# Side-chain swaps in a minibinder for Pedobacter DinB

The target is the damage-inducible protein DinB from Pedobacter.

Target sequence: MLIQELNWFKMIEEFIAYTKLADTKVMDVFSSIDKNLPDAERLFSHILNAQHIWANRIVGLKPVFEVWQEHDKHNFQAISKNNFTLIESCLDNLSLETLVLYYDSRGNEHKNTIGTMFMQMLNHSTYHRGQIVSMLKAAGIEPPATDYILFKRNNLL

Starting binder: ETRLARGMRLFEGAPEEDLDALLEQLDAAAVSGEATPQSERVLEFLDRYLDSVGADSPAARRRRARRAR

This is the structural model for those sequences.
């Protein structure tokens, strides 16, 4: 592995670990409250669906979840575990420089490296997690602390 | 350290049920003719790991039986 590829691999690996931990902290909040928060839960389902869809695009398989499919919050952890098992397997066994051909939901053809596809998946997760944090605050629920630097300072990454 | 060694350590840390779910997904794609070079690569390493640890879950048994045909 070239030194540049090792640096890129380590960046993506850490971003995956961050995303996994940050998503876990959000799931812990959903598990800790008895009431349903439909809008926040719908957005978390969307995070899980997008992770599933992008991971399946990376391996060239057909995803089984739709982009806005809603999941019962009691299944979130299991879906997340399945997603990250595939995601981490792809990181460890595939080259980040491999070009993958895929089609978007409108049928348009795209070609991206696996590394770019990981970046999109992980960045998308962070974007929507920010929206969920705002919804939790608006509902009077203390949001989880998910700043990347806090995880680094506490040696969690 | 090689990619094979790193991949084996990842699987070593994963719960059996998560590995079985992954195995069933990748095996189903192979059976249906929908496998890709990427999915076959991941399945190849997963097969090697499961063989090396003598995995005996129902999913592992089904996969081994299919490979033997």
């Amino acid at each position: 592995m070239l030194i540049q590829e090792l640096n890129w691999f380590k960046m993506i690996e850490e971003f995956i670990a961050y995303t996994k931990l940050a998503d876990t902290k959000v799931m812990d909040v959903f598990s800790s409250i008895d009431k349903n928060l439909p809008d926040a839960e719908r957005l978390f389902s969307h995070i899980l669906n997008a992770q599933h869809i992008w991971a399946n695009r990376i391996v060239g398989l057909k995803p089984v979840f739709e982009v806005w499919q809603e999941h019962d919050k009691h299944n979130f952890q299991a879906i997340s575990k399945n997603n990250f098992t595939l995601i981490e397997s792809c990181l460890d066994n595939l080259s980040l420089e491999t070009l993958v051909l895929y089609y978007d939901s409108r049928g348009n053809e795209h070609k991206n490296t696996i590394g770019t596809m990981f970046m999109q998946m992980l960045n998308h997760s962070t974007y929507h997690r920010g929206q969920i944090v705002s919804m939790l605050k608006a509902a009077g629920i203390e949001p989880p602390a998910t700043d990347y630097i806090l995880f680094k300072r506490n040696n969690l990454l | 350290e090689t990619r094979l060694a790193r991949g084996m350590r990842l699987f070593e840390g994963a719960p059996e049920e998560d590995l079985d779910a992954l195995l069933e997904q990748l095996d189903a794609a192979a059976v249906s003719g929908e496998a890709t070079p990427q999915s076959e690569r991941v399945l190849e390493f997963l097969d090697r790991y499961l063989d090396s640890v003598g995995a005996d879950s129902p999913a592992a048994r089904r996969r081994r039986a299919r490979r033997a045909r």

All structures and binding outcomes here are computed predictions, and none has been measured.

## Q25→R

In this binder, Q25→R is predicted to boost binding greatly. The glutamine, in helix 2, hydrogen-bonds to the target's N56. Arginine keeps that bond, lies against the target's L61 and adds a hydrogen bond to the backbone of K62. Its long stem and polar tip probably serve both purposes, outweighing the packing lost at binder L22 and A29. This variant becomes the template, the design that further swaps build on.

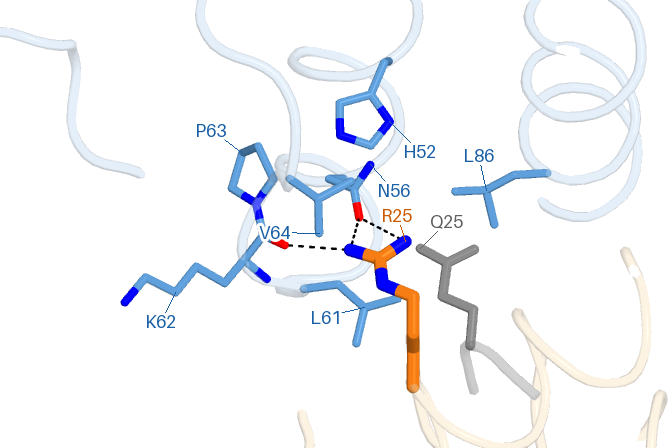
Q25→R near target N56, L61 and K62, with the old side chain gray, the new one orange and target residues blue. The close-ups each come from a single predicted structure, whose polar contacts are dashed; the text goes by what most predictions agree on, which may be fewer bonds.

## L19→F and L26→R

The variant with L19→F and L26→R should bind far less tightly than the template. In helix 2, phenylalanine makes fuller contact with the target's T85, but arginine gives up most of leucine's contact with target L61. A charge may suit that greasy spot poorly, though neither swap is tested alone. The template stays.

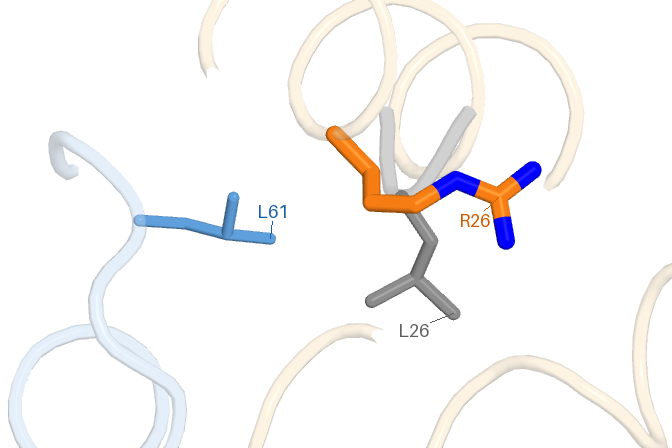
L26→R beside the target's L61.

## R6→N and D18→W

Together, R6→N in helix 1 and D18→W in helix 2 disfavor predicted binding. Tryptophan extends from the target's N82 onto T85 and L86. The short, neutral asparagine, however, loses arginine's salt bridges to target E13 and D92 and its contact with F9. The added bulk apparently fails to compensate, and both swaps are dropped.

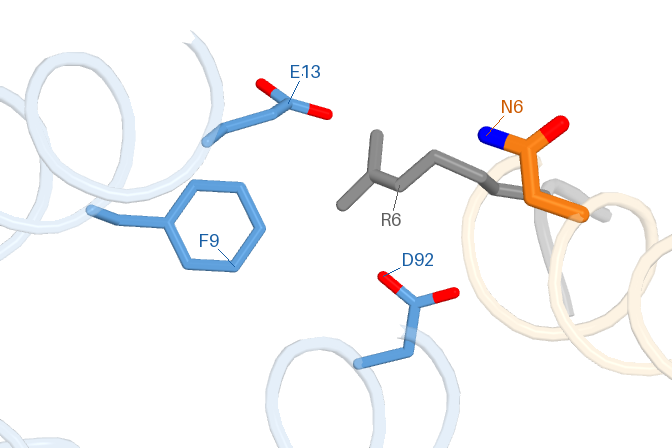
R6→N with target F9, E13 and D92.

## F45→V

With F45→V in helix 3, binding would probably be compromised. Both side chains rest against the target's N93, while binder S39 loses contact with target V59. The smaller residue may change how the helix sits, but the contacts explain little. F45 stays in the template.

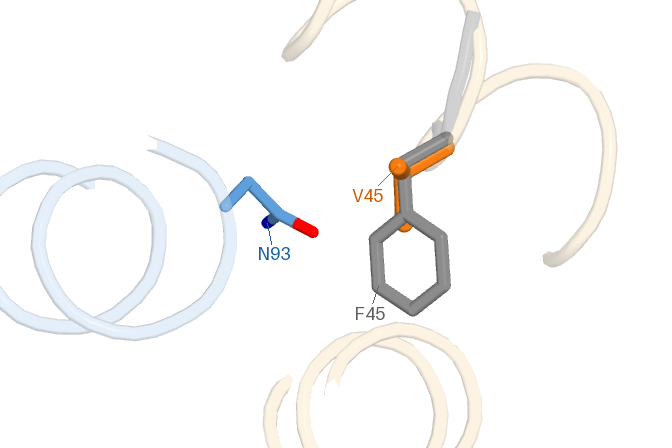
F45→V next to the target's N93.

## R3→P and R41→Y

Under R3→P and R41→Y, the interaction is expected to strengthen. Proline in helix 1 gives up contact with the target's F9. In helix 3, where arginine lay against target L94, tyrosine meets C90, D92 and N93 and hydrogen-bonds to D92.

The binder shifts, gaining contacts with target K81, N82 and L86 as its own R6 loses several. A ring tipped with a hydroxyl plausibly suits this partly polar patch, though proline may contribute too. Both swaps enter the template.

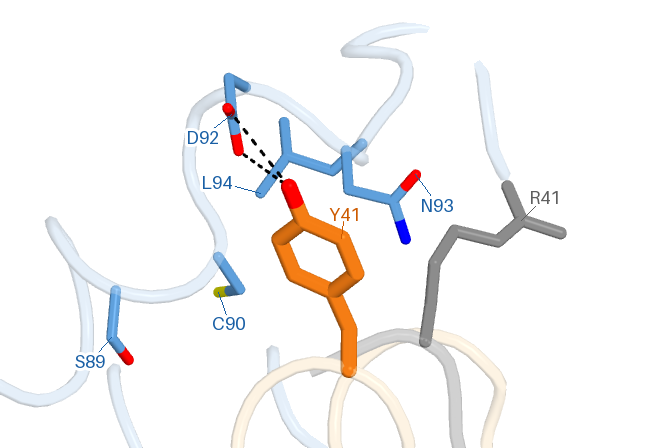
R41→Y among target C90, D92, N93 and L94.

## R25→Q, S39→V and Y41→I

Combining R25→Q, S39→V and Y41→I sharply reduces predicted binding. The variant cannot be placed reliably on the target, so its contacts are unknown. It removes the arginine that bonds to target N56 and K62 and the tyrosine that bonds to D92, which may matter more than replacing a helix 3 serine that only grazes target V59. None is kept.

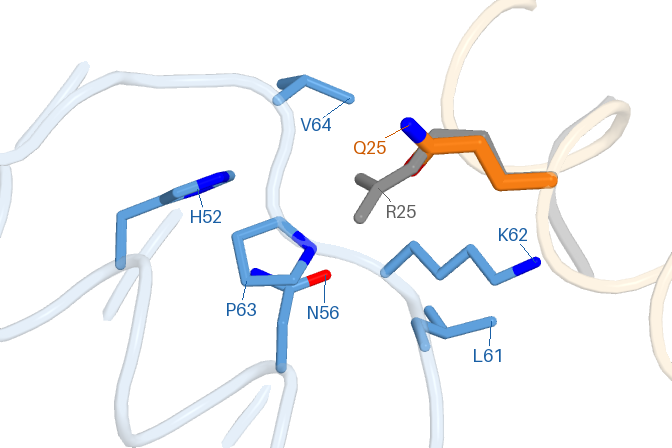
R25→Q, overlaid on the template's pose, near target N56, L61 and K62.

## R25→I and L26→F

The R25→I and L26→F variant should hold the target much more weakly than the template. Both original residues lean on the target's L61, and no dependable arrangement emerges for their replacements. Isoleucine cannot supply arginine's side-chain hydrogen bonds, a likely part of the cost. The template is unchanged.

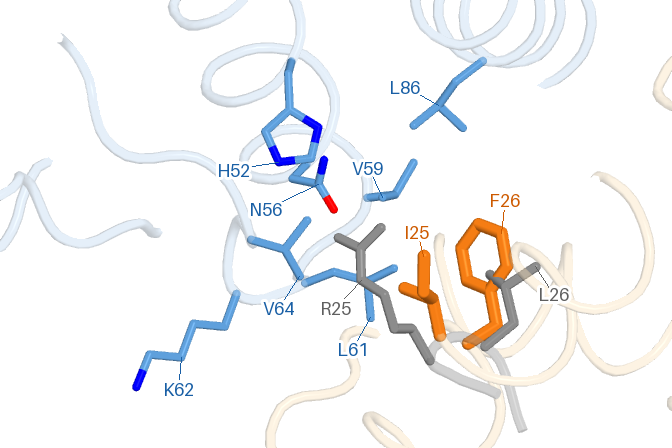
R25→I and L26→F around target N56, V59, L61 and K62.

## R6→E

R6→E in helix 1 has a roughly neutral influence on modelled binding. The salt bridge to the target's D92 disappears and glutamate finds no lasting partner, while binder L10 gains a backbone hydrogen bond to target K81. Since even a charge reversal is tolerated, that bridge seems dispensable in this template, which nevertheless keeps R6.

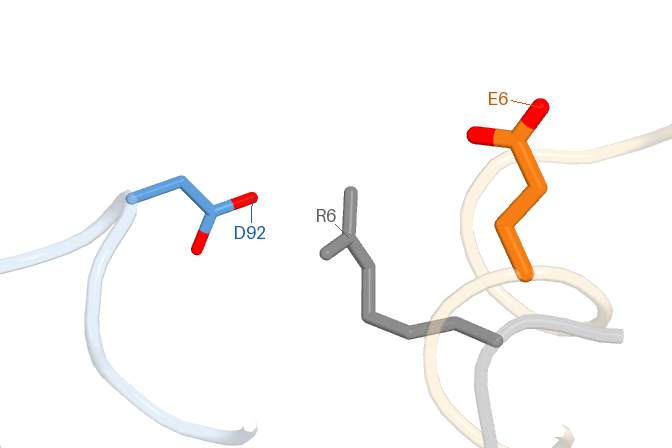
R6→E beside the target's D92.

## R6→L, L22→I and R25→W

With R6→L, L22→I and R25→W, binding would probably be badly compromised. In the template, R6 pairs with target D92, L22 in helix 2 touches target L86, and R25 bonds to target N56 and K62. The variant has no trustworthy placement to compare. Given the tolerance at position 6, suspicion falls on the rigid tryptophan or the differently branched isoleucine. All are discarded.

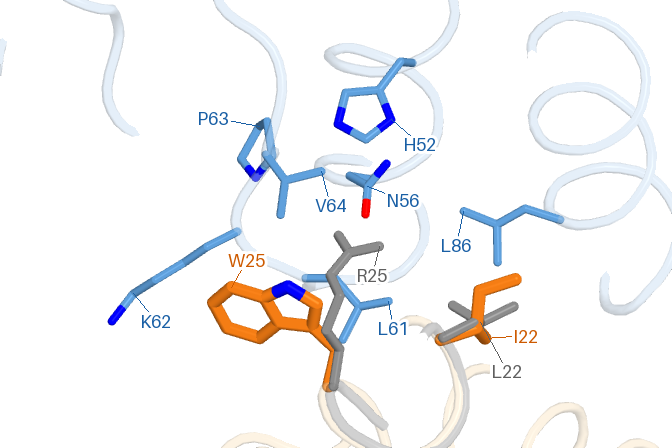
R25→W and L22→I, overlaid on the template's pose, with target N56, L61, K62 and L86.

## L26→F, Y41→L and F45→Y

Under L26→F, Y41→L and F45→Y, the predicted interaction is strongly disfavored. F26 reaches the target's V59 as well as L61, and Y45 meets target N93. Leucine at 41 retains only N93 of tyrosine's partners, and the binder also loses a contact with target L86 and a hydrogen bond to the backbone of I58. These losses seem to outweigh the new aromatic contacts, and the template stands.

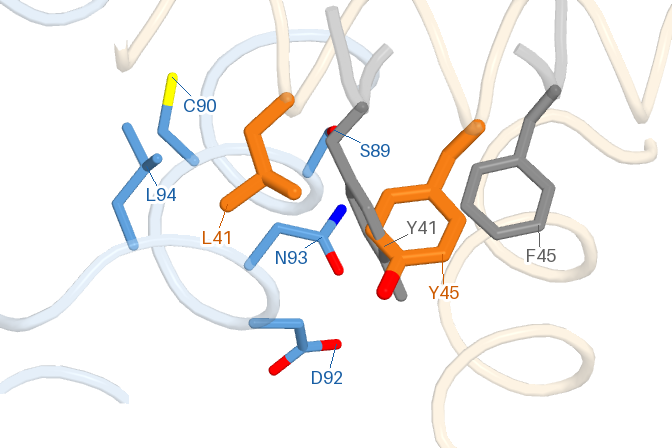
Y41→L and F45→Y near target S89, C90, D92 and N93.

## A29→K, E34→D and S39→V

In this binder, A29→K, E34→D and S39→V cut computed binding steeply. The original residues, in helix 2, the following loop and helix 3, only brush the target's L61, G60 and V59 respectively. Larger side chains at 29 and 39 might crowd that stretch, but without a reliable complex this is a guess. The swaps are left behind.

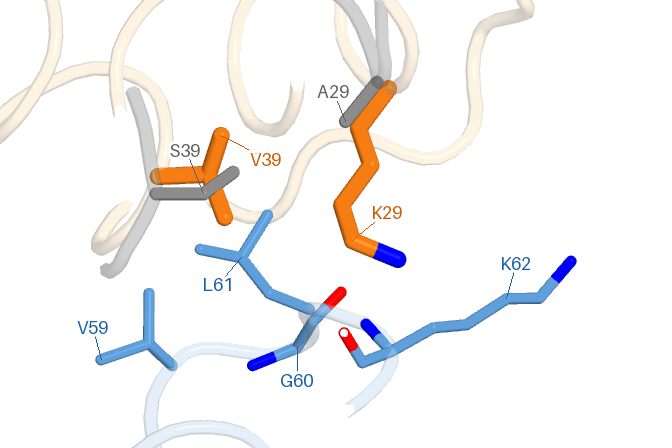
A29→K and S39→V, overlaid on the template's pose, along target V59, G60, L61 and K62.

## Y41→R

The Y41→R variant should bind far less tightly than the template. Tyrosine's contacts with target C90, D92 and N93 give way to no well-defined binding position at all. As a lone swap, this suggests that the template depends on the ring, its hydrogen bond or both. Y41 is retained.

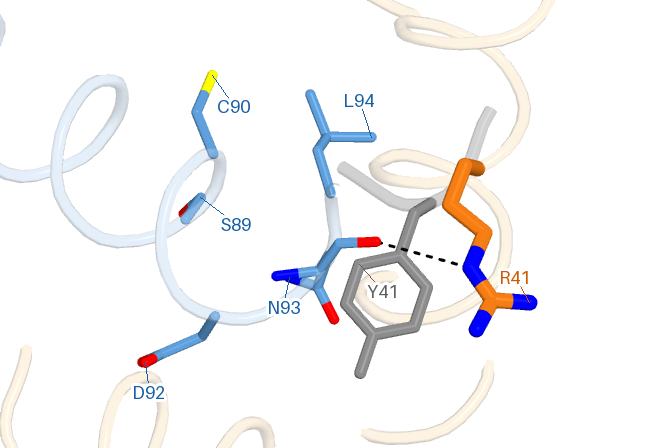
Y41→R with target C90, D92, N93 and L94.

## P37→S

P37→S, at the start of helix 3, heavily disfavors predicted binding and is not adopted. Proline hardly reaches the target's N93, and the variant's placement is uncertain, so contacts do not explain the result. Proline's rigidity may help set the path of the helix.

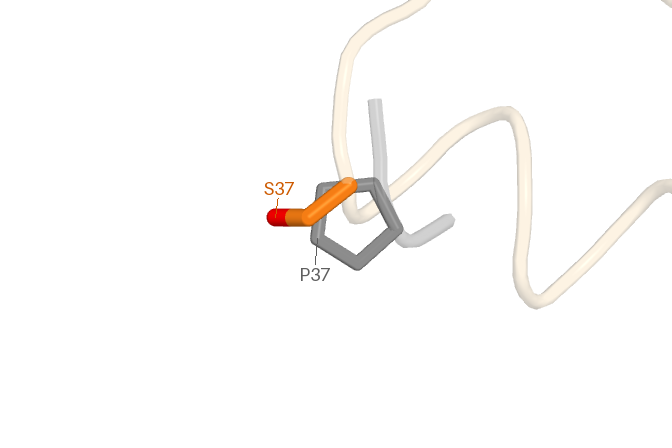
P37→S, with no target residue close enough to be drawn.

## L10→S, P15→V and D18→T

If L10→S, P15→V and D18→T were made, binding would probably suffer severely. In the template, L10 in helix 1 lies against target E88 and S89, the loop residue P15 meets target A78, and D18 hydrogen-bonds to target N82. The variant finds no convincing fit. An altered loop or a lost bond could be responsible, but the effects cannot be separated. The template stays.

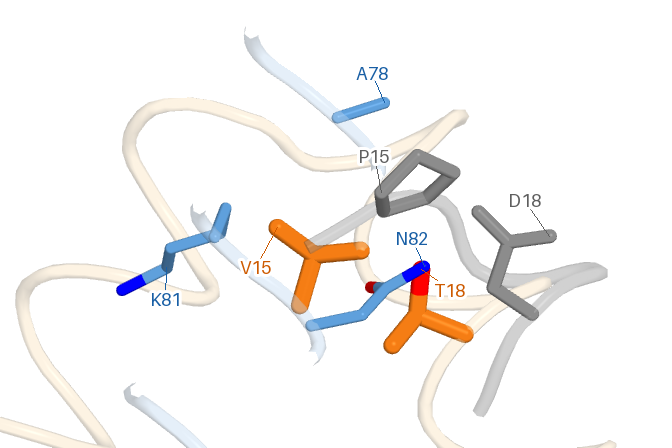
D18→T and P15→V, overlaid on the template's pose, near target A78, K81 and N82.

## F11→W, R25→F and Y41→R

Under F11→W, R25→F and Y41→R, the interaction is expected to be much weaker. The binder shifts, and W11 in helix 1 keeps the target's S89 but loses T85. F25 touches target L61 and L86 without arginine's hydrogen bonds, while R41 trades the bond to target D92 for one to the backbone of N93. Hydrophobic contact alone may be insufficient at 25, though Y41→R is already costly by itself. Nothing carries forward.

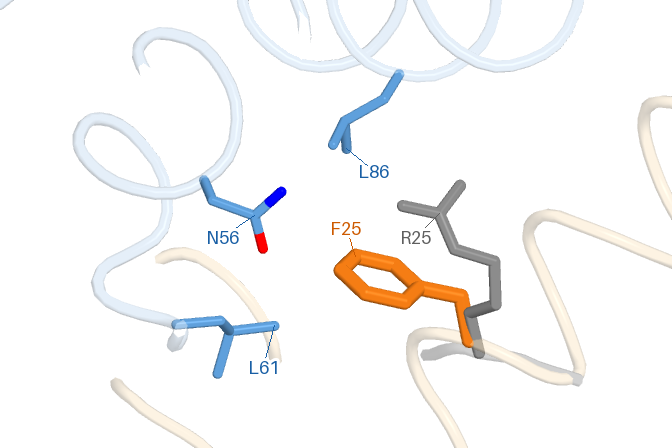
R25→F near target N56, L61 and L86, with the old binder overlaid on the new pose.

## G13→F

G13→F greatly reduces modelled binding. This glycine sits in the loop after helix 1, just within reach of the target's K81, and the variant cannot be positioned with confidence. The loop may need glycine's backbone freedom or lack room for a ring. G13 remains.

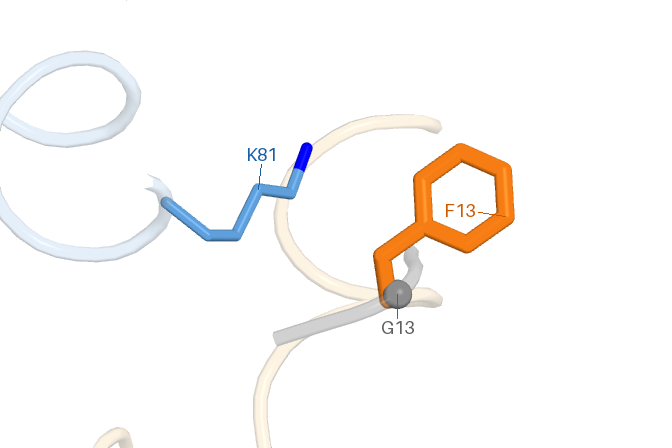
G13→F, overlaid on the template's pose, beside the target's K81.

## L10→S, Y41→R and F45→V

The variant with L10→S, Y41→R and F45→V should bind more tightly than the template. Serine keeps leucine's contacts with target E88 and S89 but loses the backbone hydrogen bond to T85. R41 leaves target C90 and D92 to lie along N93 and L94, and V45 also meets N93. Binder G7 gains a backbone hydrogen bond to that same asparagine, and binder Q38 reaches target L94, although the hydrogen bond to target N82 is lost.

Y41→R alone, and F45→V on an earlier template, each weaken predicted binding, so the gain appears to depend on context. Perhaps smaller residues at 10 and 45 let helices 1 and 3 settle around the target's N93. All three swaps are kept.

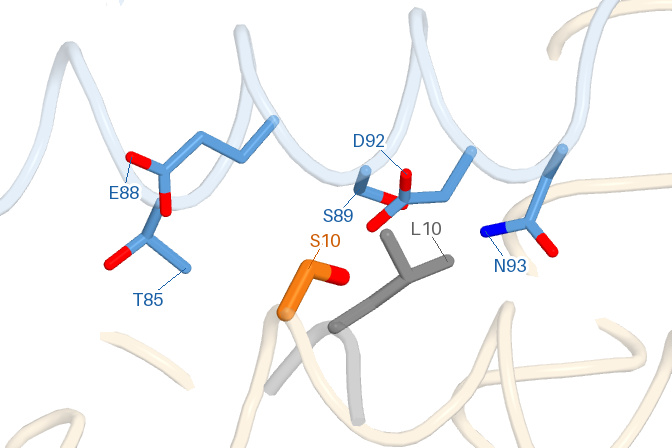
L10→S near target T85, E88, S89 and N93, with the old binder overlaid on the new pose.

## What this target wants from a binder

The best design carries R3→P, L10→S, Q25→R and F45→V, with position 41 back at its starting arginine. It is predicted to bind far better than the starting binder.

Final binder: ETPLARGMRSFEGAPEEDLDALLERLDAAAVSGEATPQSERVLEVLDRYLDSVGADSPAARRRRARRAR

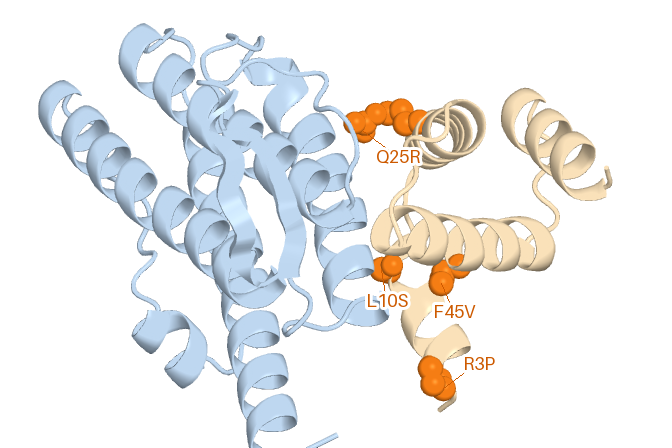
The final complex, with the target pale blue, the binder pale orange and side chains that differ from the start as orange spheres.

The predictions most clearly favor arginine at binder position 25, where it combines packing against the target's L61 with hydrogen bonds to N56 and the K62 backbone. Hydrophobic binder residues carry much of the rest: F11 on target T85 and S89, L22 on L86, L26 on L61, and V42 on V59. Binder T36 and S39 add hydrogen bonds to the backbone of that valine.

Around the target's N93, the predictions favor matched sets of binder residues: tyrosine at 41 with L10 and F45 or, better, arginine with the smaller S10 and V45. They argue against G13→F and P37→S, although those positions make little contact, and every variant that replaces R25 fares much worse, albeit always alongside other swaps. They also caution against judging a swap apart from its neighbors.